A nanobody against UPF0102 protein EDD77_10779

The surface that the binder covers is formed mainly by one face of an N-terminal helix and the stretch of β-strand that follows it. It belongs to UPF0102 protein EDD77_10779 from Eubacteriales, and the sequence used may be a single domain of that protein. The binder is a nanobody of 117 residues. Nothing here has been tested at the bench: the structures and all effects on binding are computed predictions.

Target sequence: MNTQDTGRRGEAAAARYYMNRGYKLLDHNYKTRQGELDLVLQKGELVVIAEVKTRAENAWYRPQEAVTRAKQRRILLAAQSYLQTNGLLEKMIRFDVVEALTLPQGGFAIHCIRDAFQA

Starting nanobody: QVQLQESGGGLVQPGGSLRLSCAASGSISDDYNMGWYRQAPGKQREPVAISFSIGITNYAEPVKGRFTISRDNAQNKVYLQMNSLKPEDTAVYYCWLRDLVTGRQSWGQGTQVTVSS

Predicted complex (target, then binder):
Amino acid sequence: MNTQDTGRRGEAAAARYYMNRGYKLLDHNYKTRQGELDLVLQKGELVVIAEVKTRAENAWYRPQEAVTRAKQRRILLAAQSYLQTNGLLEKMIRFDVVEALTLPQGGFAIHCIRDAFQA
Amino acid sequence: QVQLQESGGGLVQPGGSLRLSCAASGSISDDYNMGWYRQAPGKQREPVAISFSIGITNYAEPVKGRFTISRDNAQNKVYLQMNSLKPEDTAVYYCWLRDLVTGRQSWGQGTQVTVSS
Repeated sequence: MNTQDTGRRGEAAAARYYMNRGYKLLDHNYKTRQGELDLVLQKGELVVIAEVKTRAENAWYRPQEAVTRAKQRRILLAAQSYLQTNGLLEKMIRFDVVEALTLPQGGFAIHCIRDAFQA
Repeated sequence: QVQLQESGGGLVQPGGSLRLSCAASGSISDDYNMGWYRQAPGKQREPVAISFSIGITNYAEPVKGRFTISRDNAQNKVYLQMNSLKPEDTAVYYCWLRDLVTGRQSWGQGTQVTVSS
């Protein structure tokens, strides 16, 4: 299984985690010159932008790395572009980091860090 | 450049069914989202059903359980099976594609669906 396929499956698992909790997936892999968004989700007046990190199972025992400040700035710029283009600037916005950890028998364990950083 | 061509629209009675088809041609990467939007007279274009490259589909609430999107990656086609059609489903239906490698979006010319007695 190549790294791109695992990353896509991790993003799918993360999206299903939110959808099982009543979110609707608005977009996936939205790109601008300034940055990109892995998942854009909505529940009521809340829009969630989730950065998905796919990791091997053994990473459960390691300190987790935060999204770097440079990456956060790129996410914020891409988010502003998405929200403006789609008429969502007046919604509440939350930025999550989601860890998708591969399991030995297949599938993923999802660890959601809600409100991981702010604009 | 990507070109999208819809087919399968028409006039149908309430409760009837239609199957829309969209074929994508041109320079398309291996990784794209594809689906259907619609626009009723005097309204904004809205998403109906999206097949995301990650294997997830999303449906607009009014069509859940009645419409089914399916995808043929070998031919770069997407289909919308529309069952139990209602007059409020009357709209121009547009095929849509976003290439996830280039970021480019493409729209079809639209196909009219009219649900009327």

Residues are numbered sequentially along each chain, without an antibody numbering scheme. The target's helix presents Arg8, Ala12, Arg16 and Met19, and its strand runs from Lys24 to Lys31. The nanobody's CDR2 spans both elements, while CDR1 and CDR3 meet the strand. Each round mutates the template, meaning the best design so far, and is judged against it.

Round 1. I54M replaces a CDR2 isoleucine that rests against Arg8, Ala12 and His28 of the target, where helix and strand meet. The predicted effect is negative, and the starting design remains the template. The variant has no reliable modelled placement, so its contacts are unknown. Methionine is hydrophobic too, but its long, unbranched side chain may fill this recess less snugly and lose more freedom on burial.

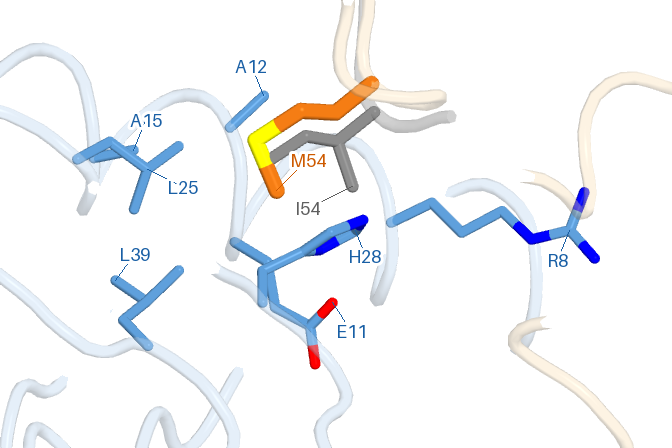
I54M, with the old side chain in gray, the new one in orange and target residues, including Arg8, Ala12 and His28, in blue. The close-ups each come from a single predicted structure, whose polar contacts are dashed; the description keeps to bonds found in a majority of the models.

Round 2. N58S shortens a CDR2 asparagine that leans on the target's Lys24 and hydrogen-bonds to the backbone of its Leu25. Here the predicted effect is positive, and Ser58 enters the template. Serine keeps the backbone bond and gives up the packing against Lys24. The bond therefore seems to be the useful part, and a short hydroxyl side chain may supply it with less crowding.

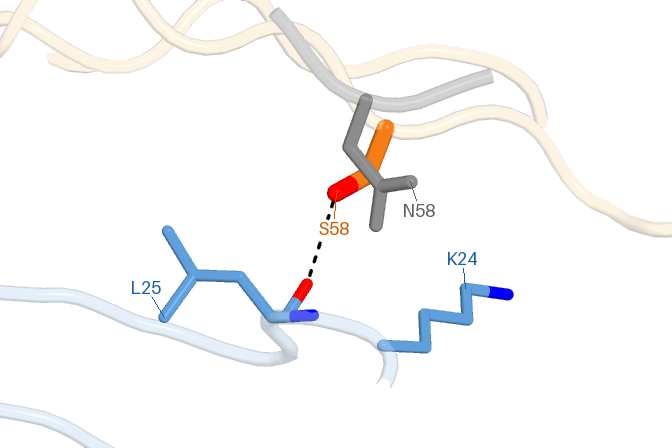
N58S beside Lys24 and Leu25 of the target.

Round 3. I56V/S58N trims a CDR2 isoleucine that now contacts the target's Ala15, Arg16, Met19 and Leu25, and returns asparagine in place of the serine bonded to the Leu25 backbone. The pair has a strongly negative predicted effect and is discarded. No dependable structure of the complex emerges. Undoing the gain of round 2 probably contributes, but the effect of Val56 cannot be separated from it.

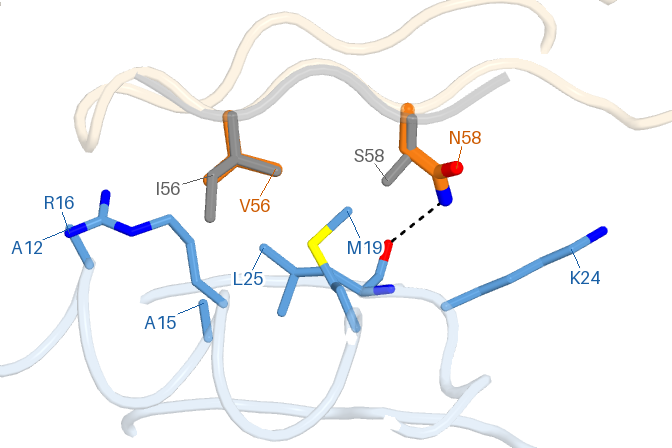
I56V/S58N with the target's Ala15, Arg16, Met19, Lys24 and Leu25.

Round 4. S53A/G55L alters two CDR2 residues at the margin of the interface: Ser53 grazes the target's Arg8 and His28, and Gly55 its Arg16. The predicted effect is negative, so neither mutation is kept. Ala53 makes no lasting contact, and Leu55 gets no better hold on Arg16. The nanobody's Asn33 also loses a hydrogen bond to the target's Asp27, and its Ile56 loses contact with Ala15. Removing either the hydroxyl or the flexible glycine could have shifted the loop.

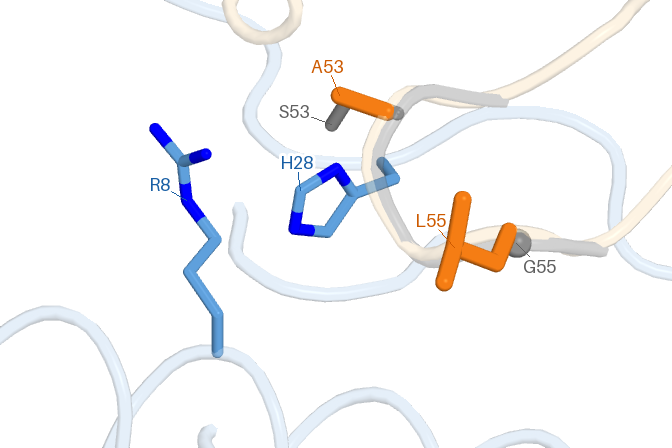
S53A/G55L, shown with Arg8 and His28 of the target.

Round 5. F52W enlarges the CDR2 ring that lies across Leu25, Leu26 and Asp27 of the target strand. For binding, the predicted effect is negative, and Phe52 stays. Tryptophan retains those partners and reaches His28. Elsewhere, the nanobody's Ile54 gains the target's Glu11, and its Leu100 gains a backbone hydrogen bond to Asn29. However, the bond from Asn33 to the target's Asp27 disappears, as does the packing of Arg98 on its Tyr30. The larger ring appears to win contact at the expense of its neighbours' fit.

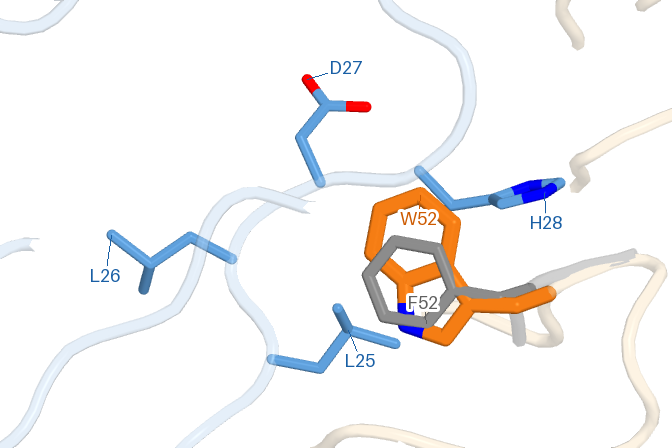
F52W over the target strand from Leu25 to His28.

Round 6. R98N removes a CDR3 arginine that forms a salt bridge with the target's Asp27, hydrogen-bonds to the His28 backbone and rests on Tyr30. The predicted effect is strongly negative, and the template keeps its arginine. The variant cannot be positioned on the target with confidence. Asparagine can donate hydrogen bonds, but it lacks the charge and length that probably let arginine engage all three partners at once.

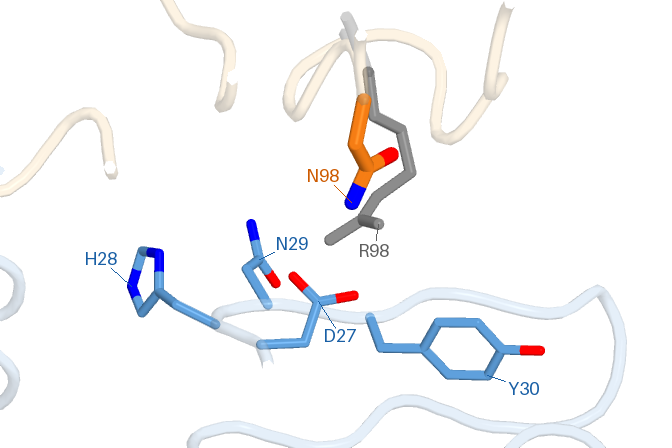
R98N with the target's Asp27, His28, Asn29 and Tyr30.

Round 7. F52I/S58N exchanges the ring on the target's Leu25, Leu26 and Asp27 for a branched aliphatic group, and replaces the serine bonded to the Leu25 backbone. A large negative effect is predicted, leaving the template as it is. The binding geometry is uncertain. Isoleucine may cover the strand less well than a flat ring, but Asn58 is already disfavored, so the loss cannot be assigned to position 52 alone.

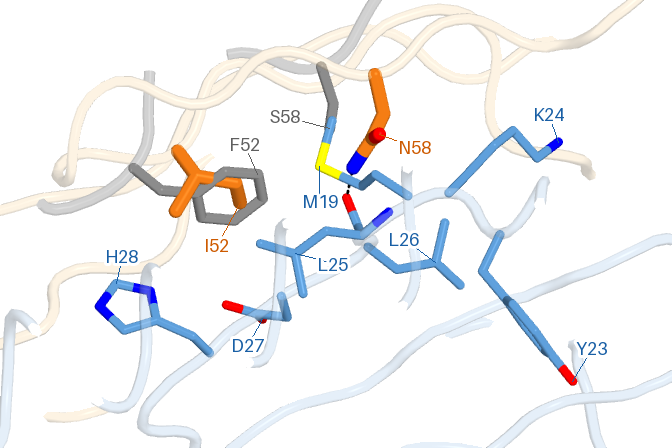
F52I/S58N alongside the target strand from Lys24 to His28.

Round 8. I56V/V101T shortens the isoleucine that touches the target's Ala15, Arg16, Met19 and Leu25, and places a hydroxyl on a CDR3 residue that only brushes its Lys31. The predicted effect is positive, and both mutations join the template. Val56 sits against Ala12, Arg16 and Met19 of the helix, and the backbone of neighbouring Gly55 gains a hydrogen bond to Arg16. Thr101 has no persistent partner. The smaller side chain may let CDR2 settle against the helix, although threonine could also help by making an exposed position more polar. Valine is evidently acceptable at 56 in this setting, which casts further suspicion on Asn58 in round 3.

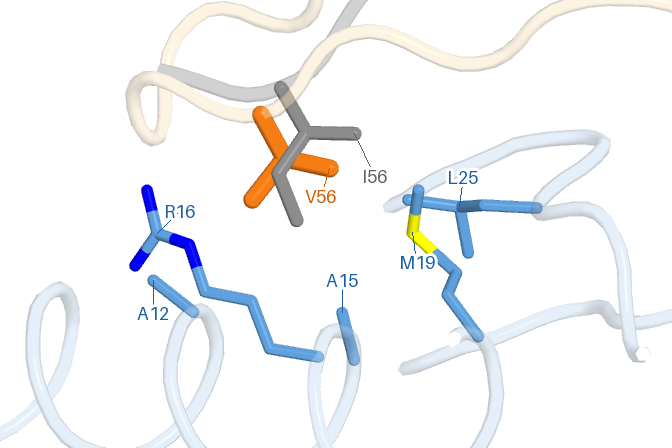
I56V against the target's Ala12, Ala15, Arg16, Met19 and Leu25.

Round 9. N33D/V56I puts a charge on the CDR1 asparagine that hydrogen-bonds to the target's Asp27 and His28 backbone, and lengthens the valine on Ala12, Arg16 and Met19. Together they have a strongly negative predicted effect and are set aside. Asp33 bonds to His28 but lies close to the like-charged Asp27, while Ile56 resumes its former contacts. The nanobody's Phe52 gains His28, but Ser53 loses a hydrogen bond to the target's Arg8, and Ser58 and Arg98 lose packing on Leu25 and Tyr30, respectively. Repulsion between the carboxylates is a likely cause, though the return to isoleucine may add to it.

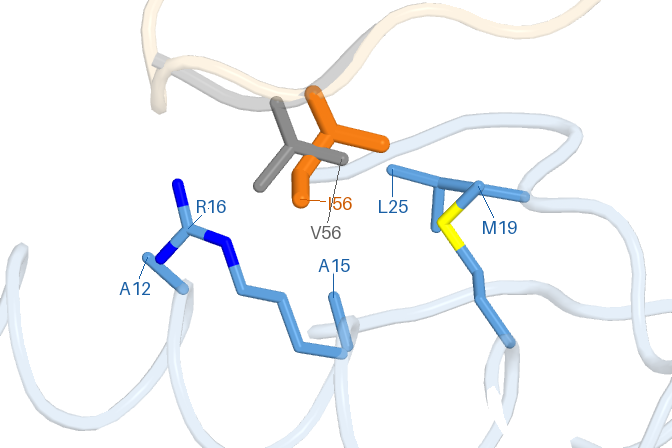
V56I with Ala12, Ala15, Arg16, Met19 and Leu25 of the target.

Round 10. F52Y/I54V adds a hydroxyl to the ring on the target's Leu25, Leu26 and Asp27, and takes a carbon from the residue touching its Arg8, Ala12 and His28. The effect on predicted binding is sharply negative, and the template stands. No trustworthy arrangement of the two proteins is found. The hydroxyl may be buried without a partner, or valine may leave the recess underfilled; this round cannot distinguish the two.

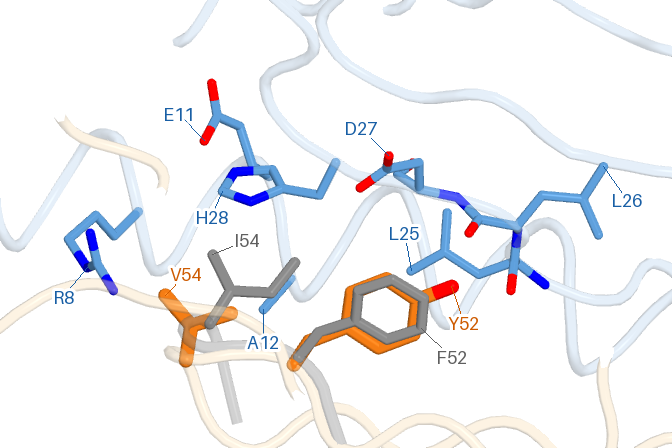
F52Y/I54V laid onto the earlier design's pose, with the target's Arg8, Ala12 and Leu25 to His28.

Round 11. F52W/R98L enlarges the ring on the target's Leu25, Leu26 and Asp27. It also replaces the arginine that pairs with Asp27, rests on Tyr30 and now bonds to the backbones of both His28 and Asn29. Strongly negative is the predicted result, and both mutations are dropped. The modelled complex is too uncertain to read. Leucine can make none of arginine's side-chain polar bonds, and tryptophan has already fared poorly alone, so both plausibly contribute.

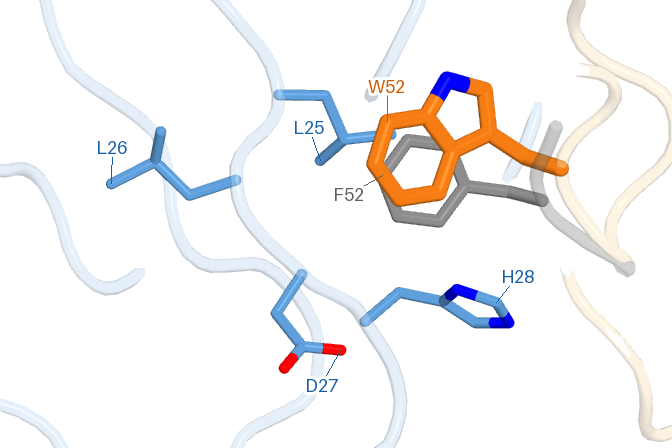
F52W near the target's Leu25, Leu26, Asp27 and His28.

Round 12. S53G deletes the CDR2 side chain that, in the current template, hydrogen-bonds to the target's Arg8. The predicted effect is negative, and serine is retained. Gly53 has no stable contact. The nanobody's Ser58 loses its packing on the target's Leu25, while Leu100 gains a backbone bond to Asn29. Glycine probably costs both a polar link to the helix and some of the loop's rigidity.

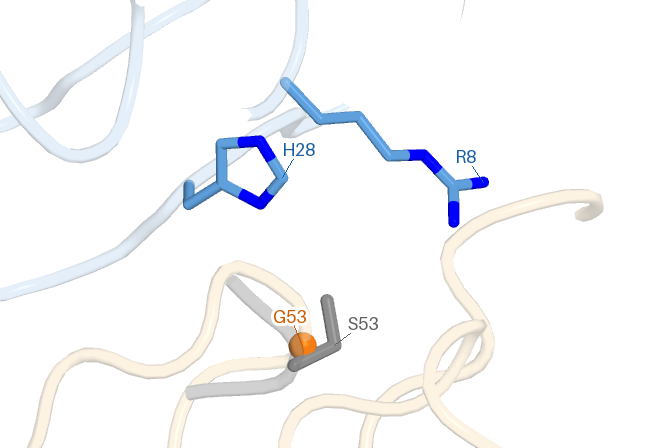
S53G beside Arg8 and His28 of the target.

Round 13. F52W is tried alone on the template carrying Val56 and Thr101, where Phe52 still covers the target's Leu25, Leu26 and Asp27. This time the predicted effect is strongly negative, and the mutation is rejected. Unlike in round 5, no credible binding position is obtained. This template may have less room for the larger ring, but there are no contacts to confirm that.

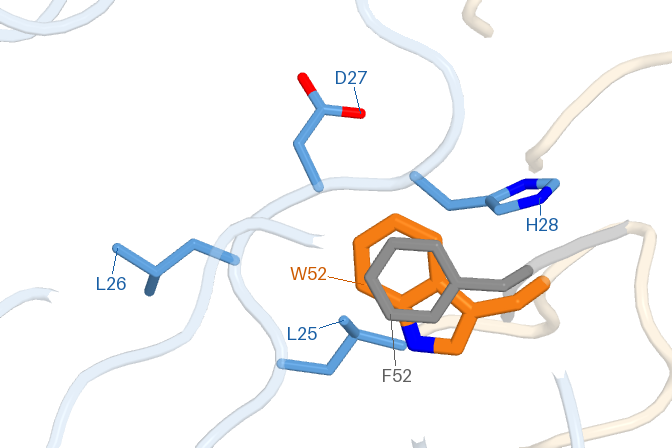
F52W with target residues Leu25 to His28.

Round 14. D30S/I54L neutralizes a CDR1 aspartate that has no regular target partner, and moves the branch point of the side chain against the target's Arg8, Ala12 and His28. A positive effect is predicted, and this variant becomes the template. Leu54 keeps all three partners and adds Glu11, while Ser30 stays clear of the target. The nanobody's Asn33 now packs on His28 and bonds to its side chain instead of its backbone, and framework Pro47 meets the target's Lys24. The bond from Gly55 to Arg16 and the packing of Leu100 on Asn29 are lost. Leucine may match the recess better, although removing the charge at 30 could share the credit.

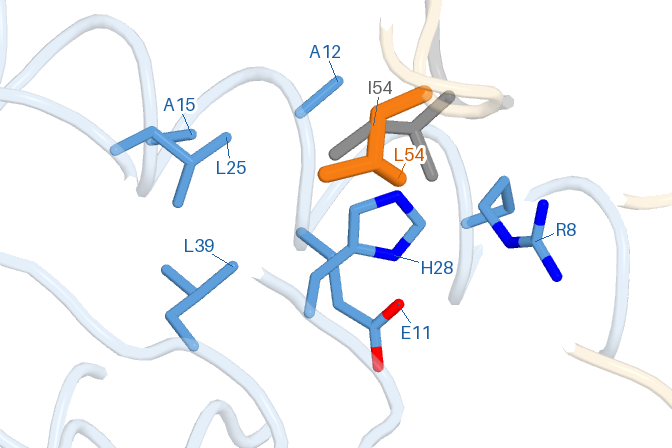
I54L among the target's Arg8, Glu11, Ala12 and His28.

Round 15. S53G again removes the hydroxyl bonded to the target's Arg8, now next to Leu54. Its predicted effect is large and negative, so Ser53 stays. Gly53 does bond to Arg8 through its backbone, but the nanobody's Asn33 and Pro47 lose their packing on the target's His28 and Lys24, respectively. Since a bond to Arg8 is not sufficient, serine probably also helps hold the loop in shape.

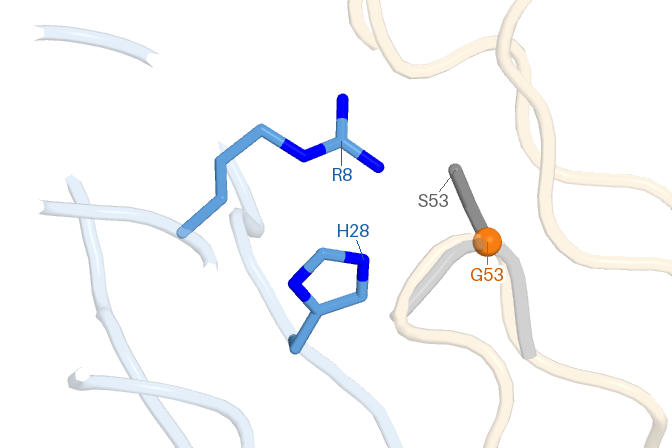
S53G with the target's Arg8 and His28.

Round 16. G55Y/L100F places rings at two lightly engaged positions: Gly55 skims the target's Arg16, and Leu100 in CDR3 skims its Arg8, His28, Asn29 and Lys31. The predicted effect is strongly negative, and neither is adopted. Tyr55 remains marginal, whereas Phe100 packs on His28 and Asn29 and makes a backbone bond to Lys31. The nanobody's Asn33 retreats from the His28 side chain to its backbone, and Pro47 leaves the target's Lys24. Phe100 may compete with Asn33 for His28, or tyrosine may strain a turn that suits glycine.

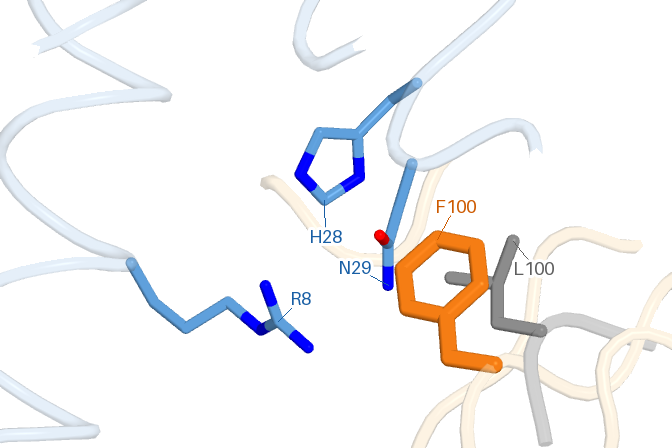
L100F near the target's Arg8, His28 and Asn29.

The best design overall is that of round 14, carrying D30S/I54L/I56V/N58S/V101T. Its predicted binding is far better than that of the starting nanobody, and its interface is modelled with confidence.

Final nanobody: QVQLQESGGGLVQPGGSLRLSCAASGSISSDYNMGWYRQAPGKQREPVAISFSLGVTSYAEPVKGRFTISRDNAQNKVYLQMNSLKPEDTAVYYCWLRDLTTGRQSWGQGTQVTVSS

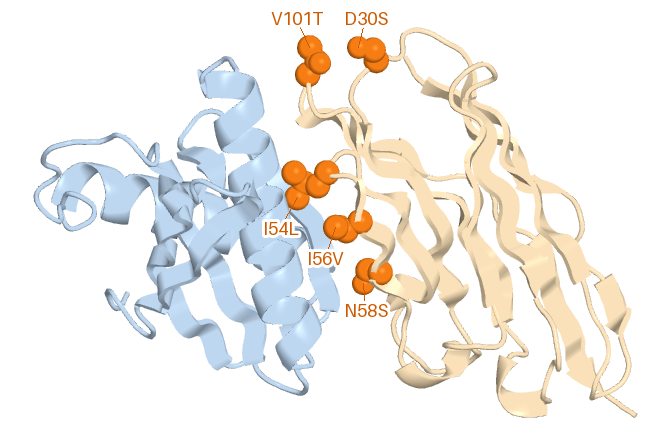
The whole final complex, with the target in pale blue, the nanobody in pale orange and side chains that differ from the start as orange spheres.

Along the target's strand, the predictions favor a binder that satisfies Asp27 and the exposed backbone. Arg98 supplies a long cationic side chain for Asp27 and the backbones of His28 and Asn29. Neutral Asn33 bonds to Asp27 and His28, and small Ser58 bonds to the Leu25 backbone. Phe52 lays a ring of moderate size over Leu25 to His28, with further packing from the nanobody's Trp96 on Asp27 and Pro47 on Lys24.

On the target's helix, they favor compact, branched hydrophobic groups: Leu54 among Arg8, Glu11, Ala12 and nearby His28, and Val56 against Arg16 and Met19, though each arrived with a second mutation. The nanobody's Ser53 and Asp31 provide polar partners for Arg8.

Single mutations argue against tryptophan at binder position 52, glycine at 53, methionine at 54, and asparagine at 58 or 98. Paired mutations suggest, less firmly, avoiding an acid at 33 and bulk at 55 or 100. On this surface, added contact is not predicted to pay when it disturbs the polar network around the target's Asp27 and His28.